Target, a NIPSNAP domain-containing protein from Shewanella: MNVTCHVKYIINPDMIEEFEHYAQLWIPLVEKFGGQHHGYFLPSEGANDIALALFSFPSLADYETYRNESANDADCLAAFDYAKKHKFILRYERNFMRPILN

Starting nanobody: QVQLVETGGGLVQAGGSLRLSCVASGGIFSLMDLGWFRQAPGKERDFVAGIFWNNDFTYYQDSVKGRFTISRDNAKNTVYLQMNSLKPEDTAVYYCKAEQFDLDEDLEFLLVWGRGTLVTVSS

Computed backbone of the complex, before any changes:
């Protein structure tokens, strides 16, 4: 795995349980398309509205294949619809990083 | 409904340059993630370059790093691909892609492709 996608979410702090359910859907979905999910990280102490996700792919090309195929996958569409219905994600930001993992 | 139209393709000699343009209509361009892909005859569509809406972060396939530059002009609803030091292996149909994730509208995860523009690099 040569690239890690870091996603920072600003979430509605009254809807942490809904966000947690969304995160649980996405962990296996990223792996379905060849990614390695490193987990979601939810608010604990400090800011009450920041969540992070980290997952890796062998390359940026593999990440882009995942995005293209997820747009037509029924399980991914259902997860997006869940987020649309509940509106717990207020903003997000993505960055690609070089992993150093043990 | 988002639509994408690419222009700027053509025939160019190796070592030359081209600039591709992709004009978007519909949607909110400043909230789109944008990218360029290419498909050579008999091959799958390959990623070339991308740019994120929220921080204008650019990223490139290794084979084009240092030669190609993606950029956007939100005032013109246009994403560009500047291609320098072109090689015969860059010959392909180049496609623009837009991805919009808007949680507050009639949500579809919108992934839209342009019709493509042919780039031919002769030796």
């Amino acid at each position: 795995m040569n690239v890690t996608c870091h996603v920072k979410y600003i979430i509605n702090p009254d809807m942490i349980e809904e966000f947690e359910h969304y995160a649980q859907l996405w962990i296996p979905l990223v792996e379905k398309f060849g990614g390695q999910h490193h987990g979601y990280f939810l608010p604990s102490e400090g800011a009450n509205d920041i969540a992070l996700a980290l997952f890796s792919f062998p390359s940026l090309a593999d990440y882009e294949t995942y995005r293209n195929e997820s747009a037509n996958d029924a399980d991914c569409l259902a997860a997006f619809d869940y987020a649309k219905k509940h509106k717990f994600i207020l903003r997000y930001e993505r960055n690609f990083m070089r992993p150093i993992l043990n | 409904q988002v639509q994408l139209v690419e222009t700027g393709g053509g025939l160019v000699q190796a070592g030359g340059s081209l600039r591709l343009s992709c004009v978007a209509s519909g949607g909110i361009f400043s909230l789109m993630d944008l990218g360029w892909f290419r498909q050579a005859p008999g091959k799958e569509r390959d990623f070339v370059a991308g740019i994120f809406w929220n921080n204008d972060f650019t990223y490139y396939q290794d084979s084009v790093k240092g030669r190609f530059t993606i950029s956007r002009d939100n005032a013109k609803n246009t994403v560009y691909l500047q291609m320098n030091s072109l090689k015969p292996e860059d010959t392909a149909v180049y496609y623009c892609k837009a991805e919009q994730f808007d949680l507050d509208e009639d949500l579809e995860f919108l992934l839209v492709w342009g019709r493509g523009t042919l780039v031919t690099v002769s030796s």

The target site spans a helical face, including L60, E64, R67, F80 and K84, a loop from K87 to I89, and a strand from L90 to F96. Numbering is sequential along each chain, not by antibody convention, and mutations are always in the binder. All structures and binding outcomes here come from computation, and none is measured.

What does L to M at position 107 do? This CDR3 leucine rests against target K84, with a backbone hydrogen bond between them. Predicted affinity is essentially unchanged, so the starting design remains the current lead. Methionine only grazes K84 and apparently adds nothing.

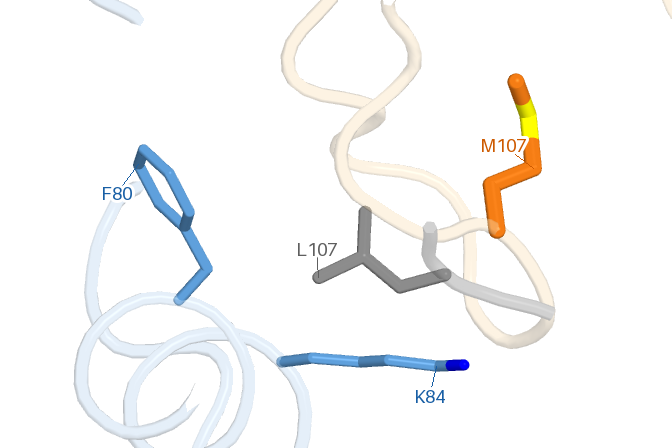
L to M at position 107, with the old side chain gray, the new orange, and target F80 and K84 blue. Dashes in these pictures mark polar contacts in a single prediction; the description keeps to bonds found in a majority of the models.

What about D to P at position 104 with E to N at 105? In CDR3, D104 brushes target K87 and E105 has no lasting partner. The variant is disfavored by the calculation. It has no reliable placement, perhaps because proline constrains the loop or the lost negative charges matter near target lysines.

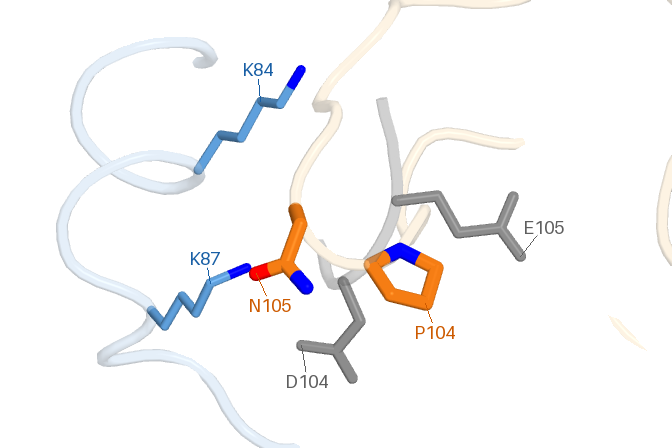
D to P at 104 and E to N at 105, overlaid on the earlier pose, with target K84 and K87.

How do I to T at position 28, N to S at 54 and F to W at 101 fare? I28 has no stable contact, N54 meets target E93, and F101 lies against target F80 and Y92. Predicted affinity increases, and all three mutations enter the current lead. S54 and W101 keep those partners, while binder N55 adds packing against E93. The larger ring may cover the aromatic patch better, though its contribution is not isolated.

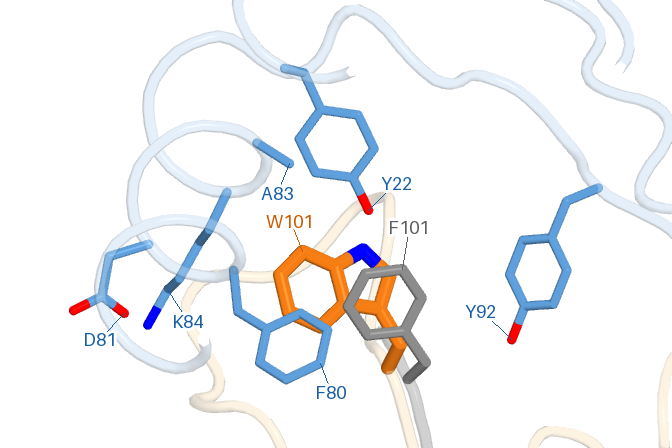
F to W at 101, with target Y22, F80, A83 and Y92.

What follows from F to G at position 52, E to Q at 99 and E to L at 105? F52 in CDR2 contacts target R94 and F96, E99 in CDR3 forms a salt bridge with target R67, and E105 skims target K87. The variant comes out far behind in the prediction. Its pose is uncertain, but neutralizing the partner of R67 is a plausible cost.

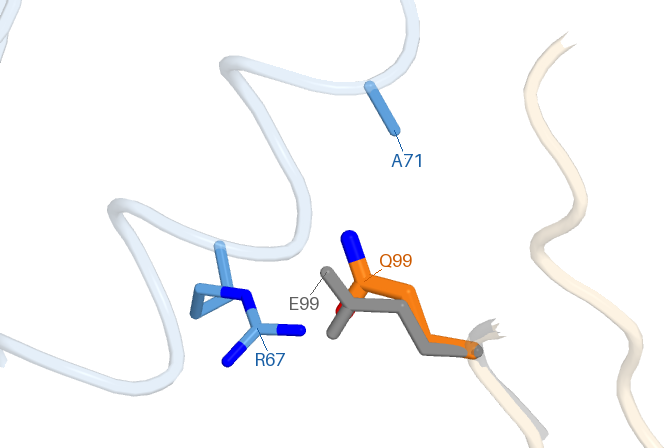
E to Q at 99, with target R67 and A71.

And F to Q at position 52 with E to N at 99? The original contacts are again target R94 and F96, and R67. Predicted affinity decreases sharply. Q52 hydrogen-bonds to the R94 backbone but leaves F96, N99 offers R67 only a neutral hydrogen bond, and binder F109 loses its packing. Polar contacts may not make up for the salt bridge.

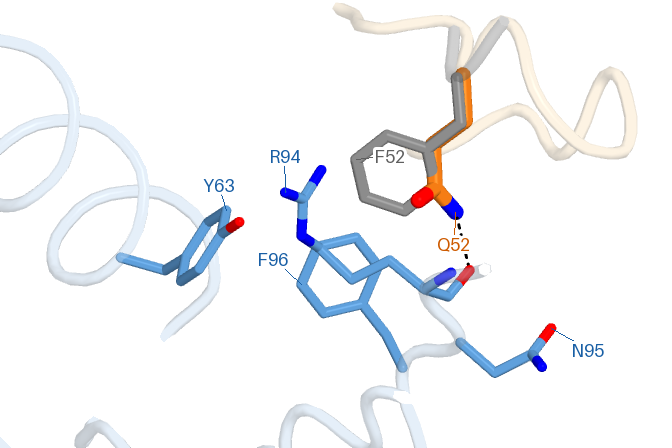
F to Q at 52, with target Y63, R94, N95 and F96.

What happens with Y to H at position 59? This CDR2 tyrosine sits against target L60, E64 and F96 and hydrogen-bonds to E64. The calculation strongly disfavors the change. Histidine keeps the bond but loses F96, and binder W53 and N55 give up strand contacts. The smaller ring probably cannot span both helix and strand.

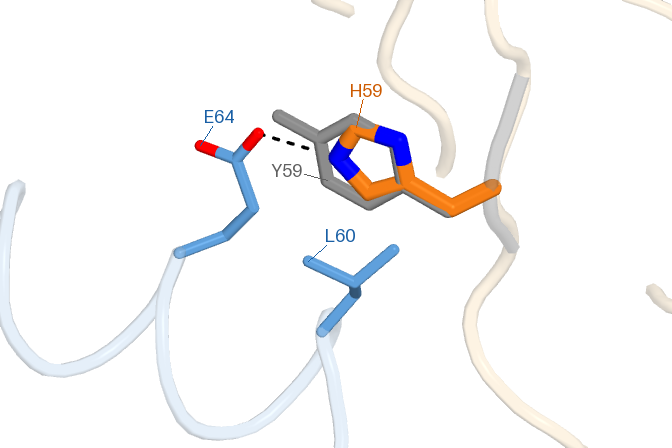
Y to H at 59, the old binder overlaid on the new pose, with target L60 and E64.

How does F to Y at position 52 work alongside E to L at 108? F52 lies on target R94 and F96, while E108 just reaches target K84. Predicted affinity decreases greatly. Y52 bonds to target E64 and leaves R94, binder N55 loses hydrogen bonds to the strand, and L108 stays peripheral. The added hydroxyl may draw CDR2 out of place.

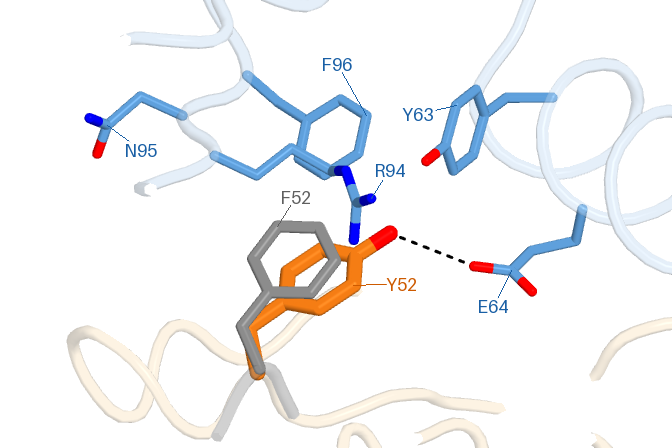
F to Y at 52, with target E64, R94 and F96.

What comes of E to L at position 99 with F to N at 109? E99 pairs with target R67, and F109 covers target A71 and F80. This variant falls far behind in the prediction. Leucine touches R67 without balancing its charge, and asparagine finds no steady partner. Either loss could matter, despite a new bridge from binder D33 to R67.

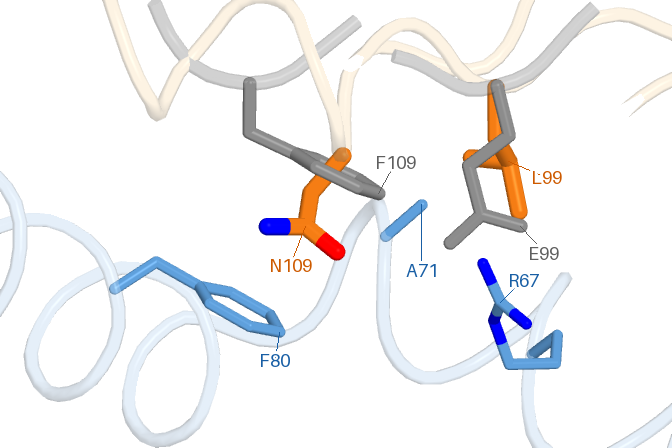
E to L at 99 and F to N at 109, with target R67, A71 and F80.

What about F to M at position 52, N to Q at 55 and L to F at 107? F52 touches target R94 and F96, N55 hydrogen-bonds to target E93, N95 and the R94 backbone, and L107 has its backbone bond with target K84. Predicted affinity decreases. M52 retains both partners, but Q55 bonds only to N95 and F107 disengages. The longer amide may fit the strand less well.

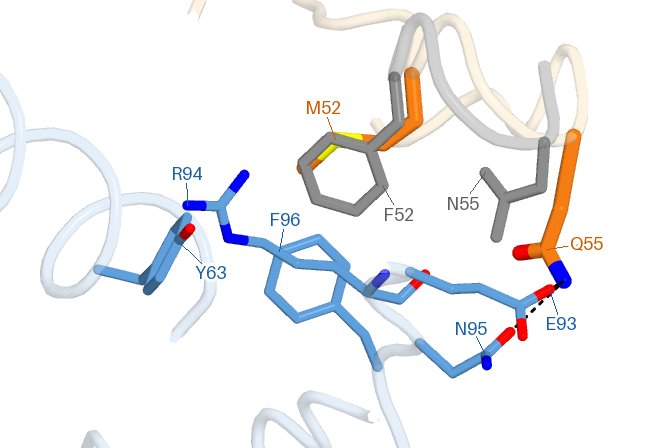
F to M at 52 and N to Q at 55, with target E93 through F96.

Where do Y to S at position 59 and E to M at 99 leave the design? Y59 spans target L60, E64 and F96, and E99 bridges to target R67. The pair is heavily disfavored by the calculation. No dependable pose emerges, though removing both a ring and a charge plausibly undermines two anchors.

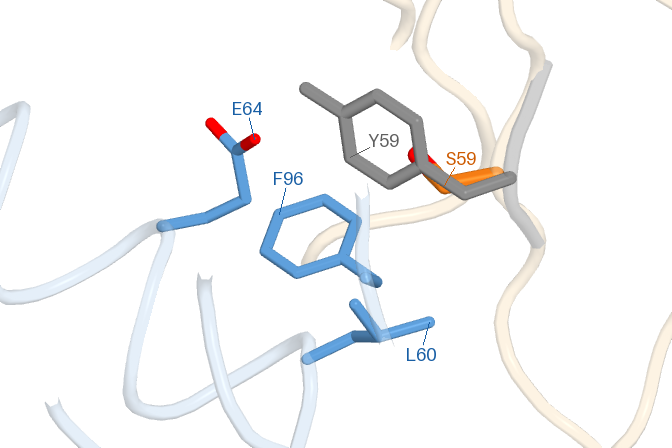
Y to S at 59, overlaid on the earlier pose, with target L60, E64 and F96.

What does L to Y at position 107 do? In the current lead, this residue makes just its backbone bond with target K84. The variant comes out far ahead in the prediction and becomes the current lead. Tyrosine nestles against target A83, K84, K87 and I89 and hydrogen-bonds to the I89 backbone. A ring with a polar tip seems to suit this junction of helix and loop, since neither methionine nor the earlier phenylalanine settles there.

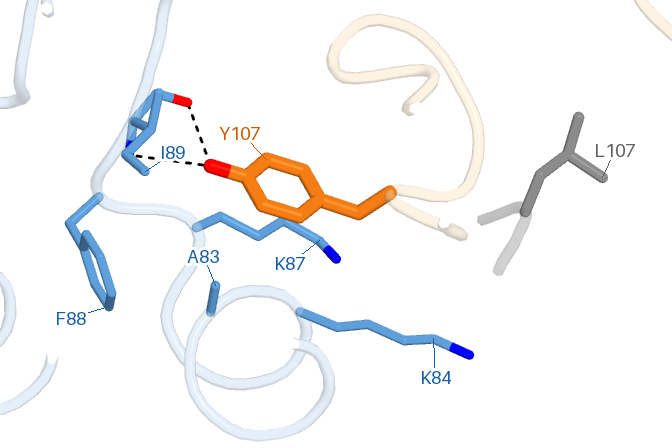
L to Y at 107, the old binder overlaid on the new pose, with target A83, K84, K87, F88 and I89.

How do Y to F at position 59, W to V at 101 and E to D at 108 fare? Y59 holds target L60, E64 and F96, W101 now covers target F80, A83, I89 and Y92, and E108 forms a salt bridge with target K84. Predicted affinity decreases steeply. D108 keeps the bridge, but F59 loses E64 and V101 scarcely reaches Y92. The missing hydroxyl and lost bulk are both likely costs.

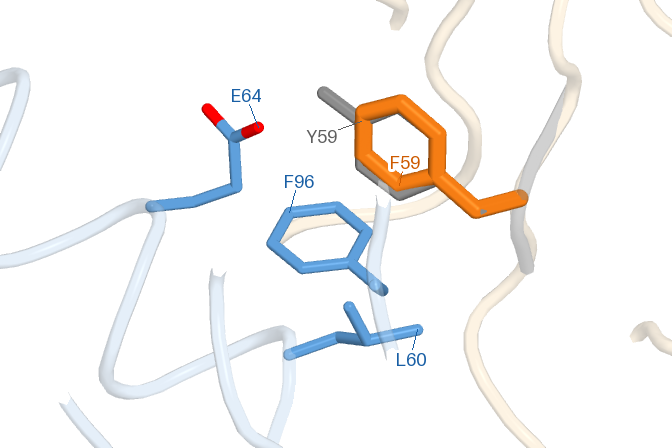
Y to F at 59, with target L60, E64 and F96.

And Y to D at position 59 with D to Q at 106? Y59 has the same three partners, while D106 grazes target K84. The calculation disfavors this variant by a wide margin. Q106 remains marginal, and D59 touches only target L60. A short acid probably suits neither the hydrophobic surface nor the nearby charge of target E64.

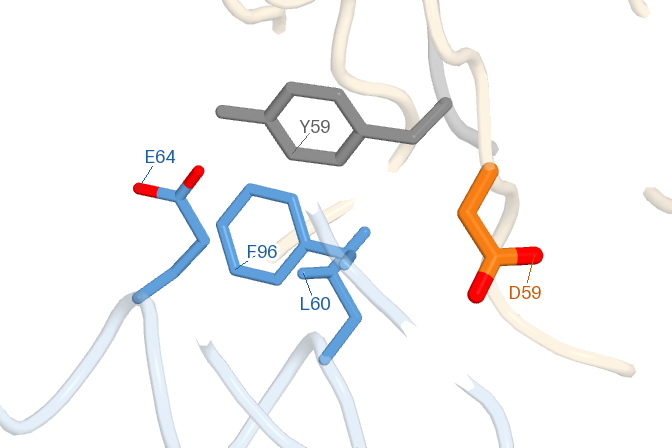
Y to D at 59, with target L60, E64 and F96.

What is the effect of F to L at position 109? This CDR3 ring leans on target F80. There is a large decrease in predicted affinity. Leucine still meets F80, while binder E99 stops packing against target R67. The contacts explain little of so large a drop, though pairing two aromatic rings may matter.

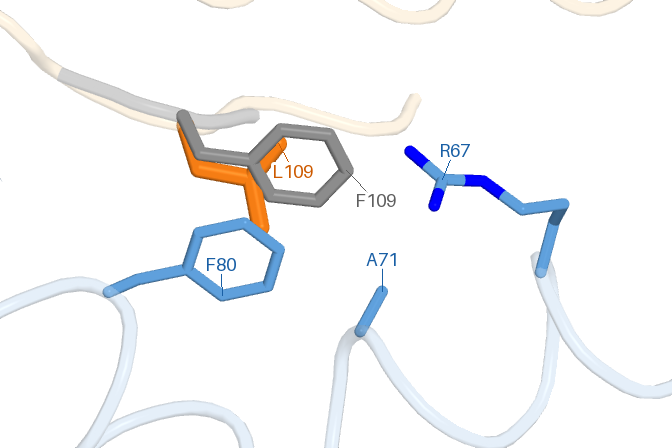
F to L at 109, with target R67, A71 and F80.

What follows from F to D at position 52 with F to L at 57? Both rings touch target F96, and F52 also meets target R94. The prediction puts the variant far behind. D52 gains a salt bridge to R94, but L57 hardly reaches F96. Uncovering that hydrophobic residue may outweigh the new charge pair.

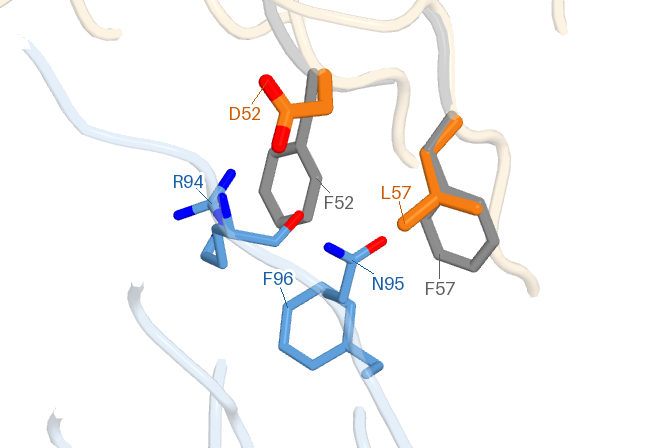
F to D at 52 and F to L at 57, with target R94, N95 and F96.

What about D to S at position 33, E to R at 99 and Y to H at 107? D33 in CDR1 pairs with target R94, E99 with target R67, and Y107 occupies the junction around target I89. The combination is strongly disfavored by the calculation. Its placement is unresolved, but removing two acids and putting arginine near R67 probably spoils the charge match.

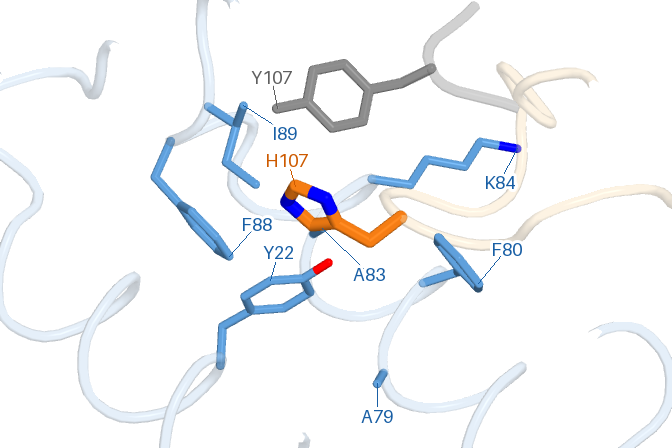
Y to H at 107, overlaid on the earlier pose, with target F80, A83, K84 and I89.

How does Y to F at position 59 combine with Y to L at 107? These tyrosines hydrogen-bond to target E64 and the target I89 backbone, respectively, while their rings pack nearby. Predicted affinity decreases sharply. Both bonds disappear, and L107 merely brushes target K84. Undoing the earlier gain at 107 could be enough, so the cost of F59 remains uncertain.

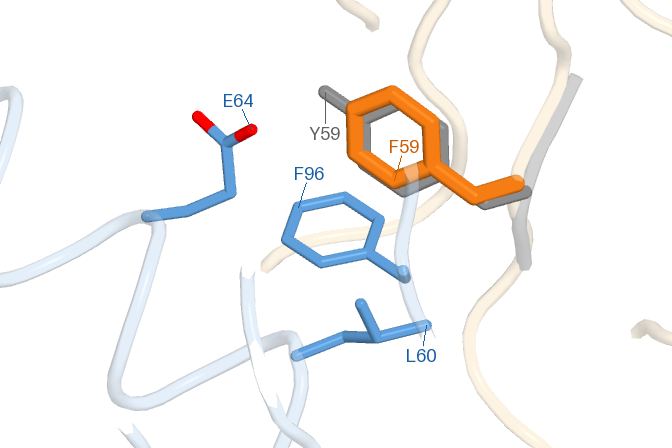
Y to F at 59, with target L60, E64 and F96.

What happens with D to S at position 106? The aspartate makes only glancing contact with target K84. The variant comes out about level in the prediction, and the current lead stands. Serine is equally peripheral, suggesting that this charge contributes little.

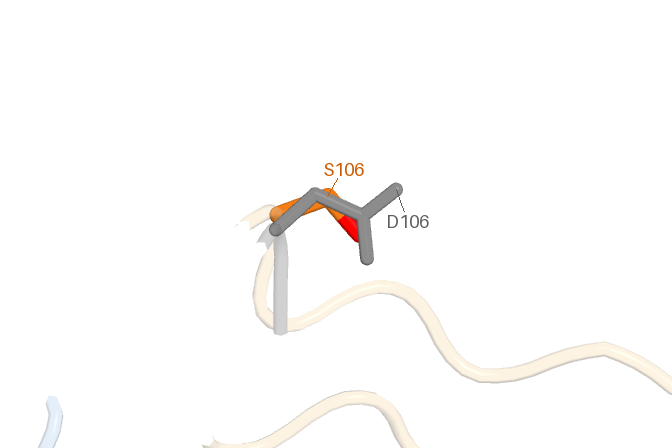
D to S at 106, with no target residue near enough to draw.

What comes of F to N at position 52 with D to N at 56? F52 rests on target R94 and F96, and D56 has no consistent contact. The variant is favored by the calculation, and both mutations are kept. N52 only skims R94 and N56 stays unengaged, but binder W53 now packs and hydrogen-bonds with target Y92, and binder F57 reaches target N95. CDR2 may settle better along the strand, though neither mutation can be credited alone.

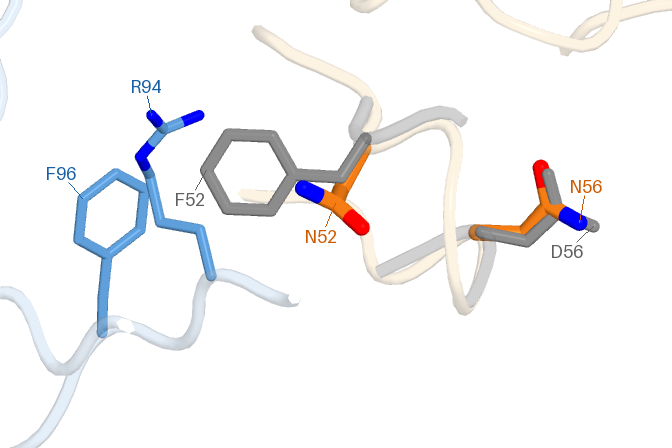
F to N at 52 and D to N at 56, with target R94 and F96.

The best design overall carries T28, N52, S54, N56, W101 and Y107, and comes out far ahead of the start in the prediction, with a confidently modelled interface.

Final sequence: QVQLVETGGGLVQAGGSLRLSCVASGGTFSLMDLGWFRQAPGKERDFVAGINWSNNFTYYQDSVKGRFTISRDNAKNTVYLQMNSLKPEDTAVYYCKAEQWDLDEDYEFLLVWGRGTLVTVSS

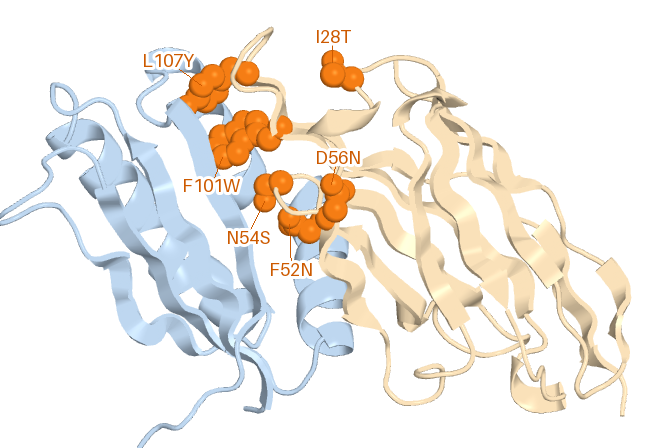
The final complex, target pale blue and binder pale orange, with side chains that differ from the start as orange spheres.

So what does this target want from a binder? The predictions favor aromatic side chains in CDR3: W101 over target F80, A83, I89 and Y92, F109 against target F80, and Y107 with its hydrogen bond to the target loop. In CDR2 they favor Y59, which joins packing on target L60 and F96 to a bond with target E64, and they support keeping W53, N55 and F57 along the strand. Complementary charges complete the modelled interface, with binder D33, K97 and E99 facing target R94, E64 and R67, respectively.

The predictions argue against shrinking the rings at binder positions 59, 101, 107 and 109 or removing the acid at 99, although the evidence at 99 and 101 comes only from combined mutations. Position 106 tolerates serine. Position 52 need not be aromatic, but its only favored replacement is asparagine, accompanied by N56.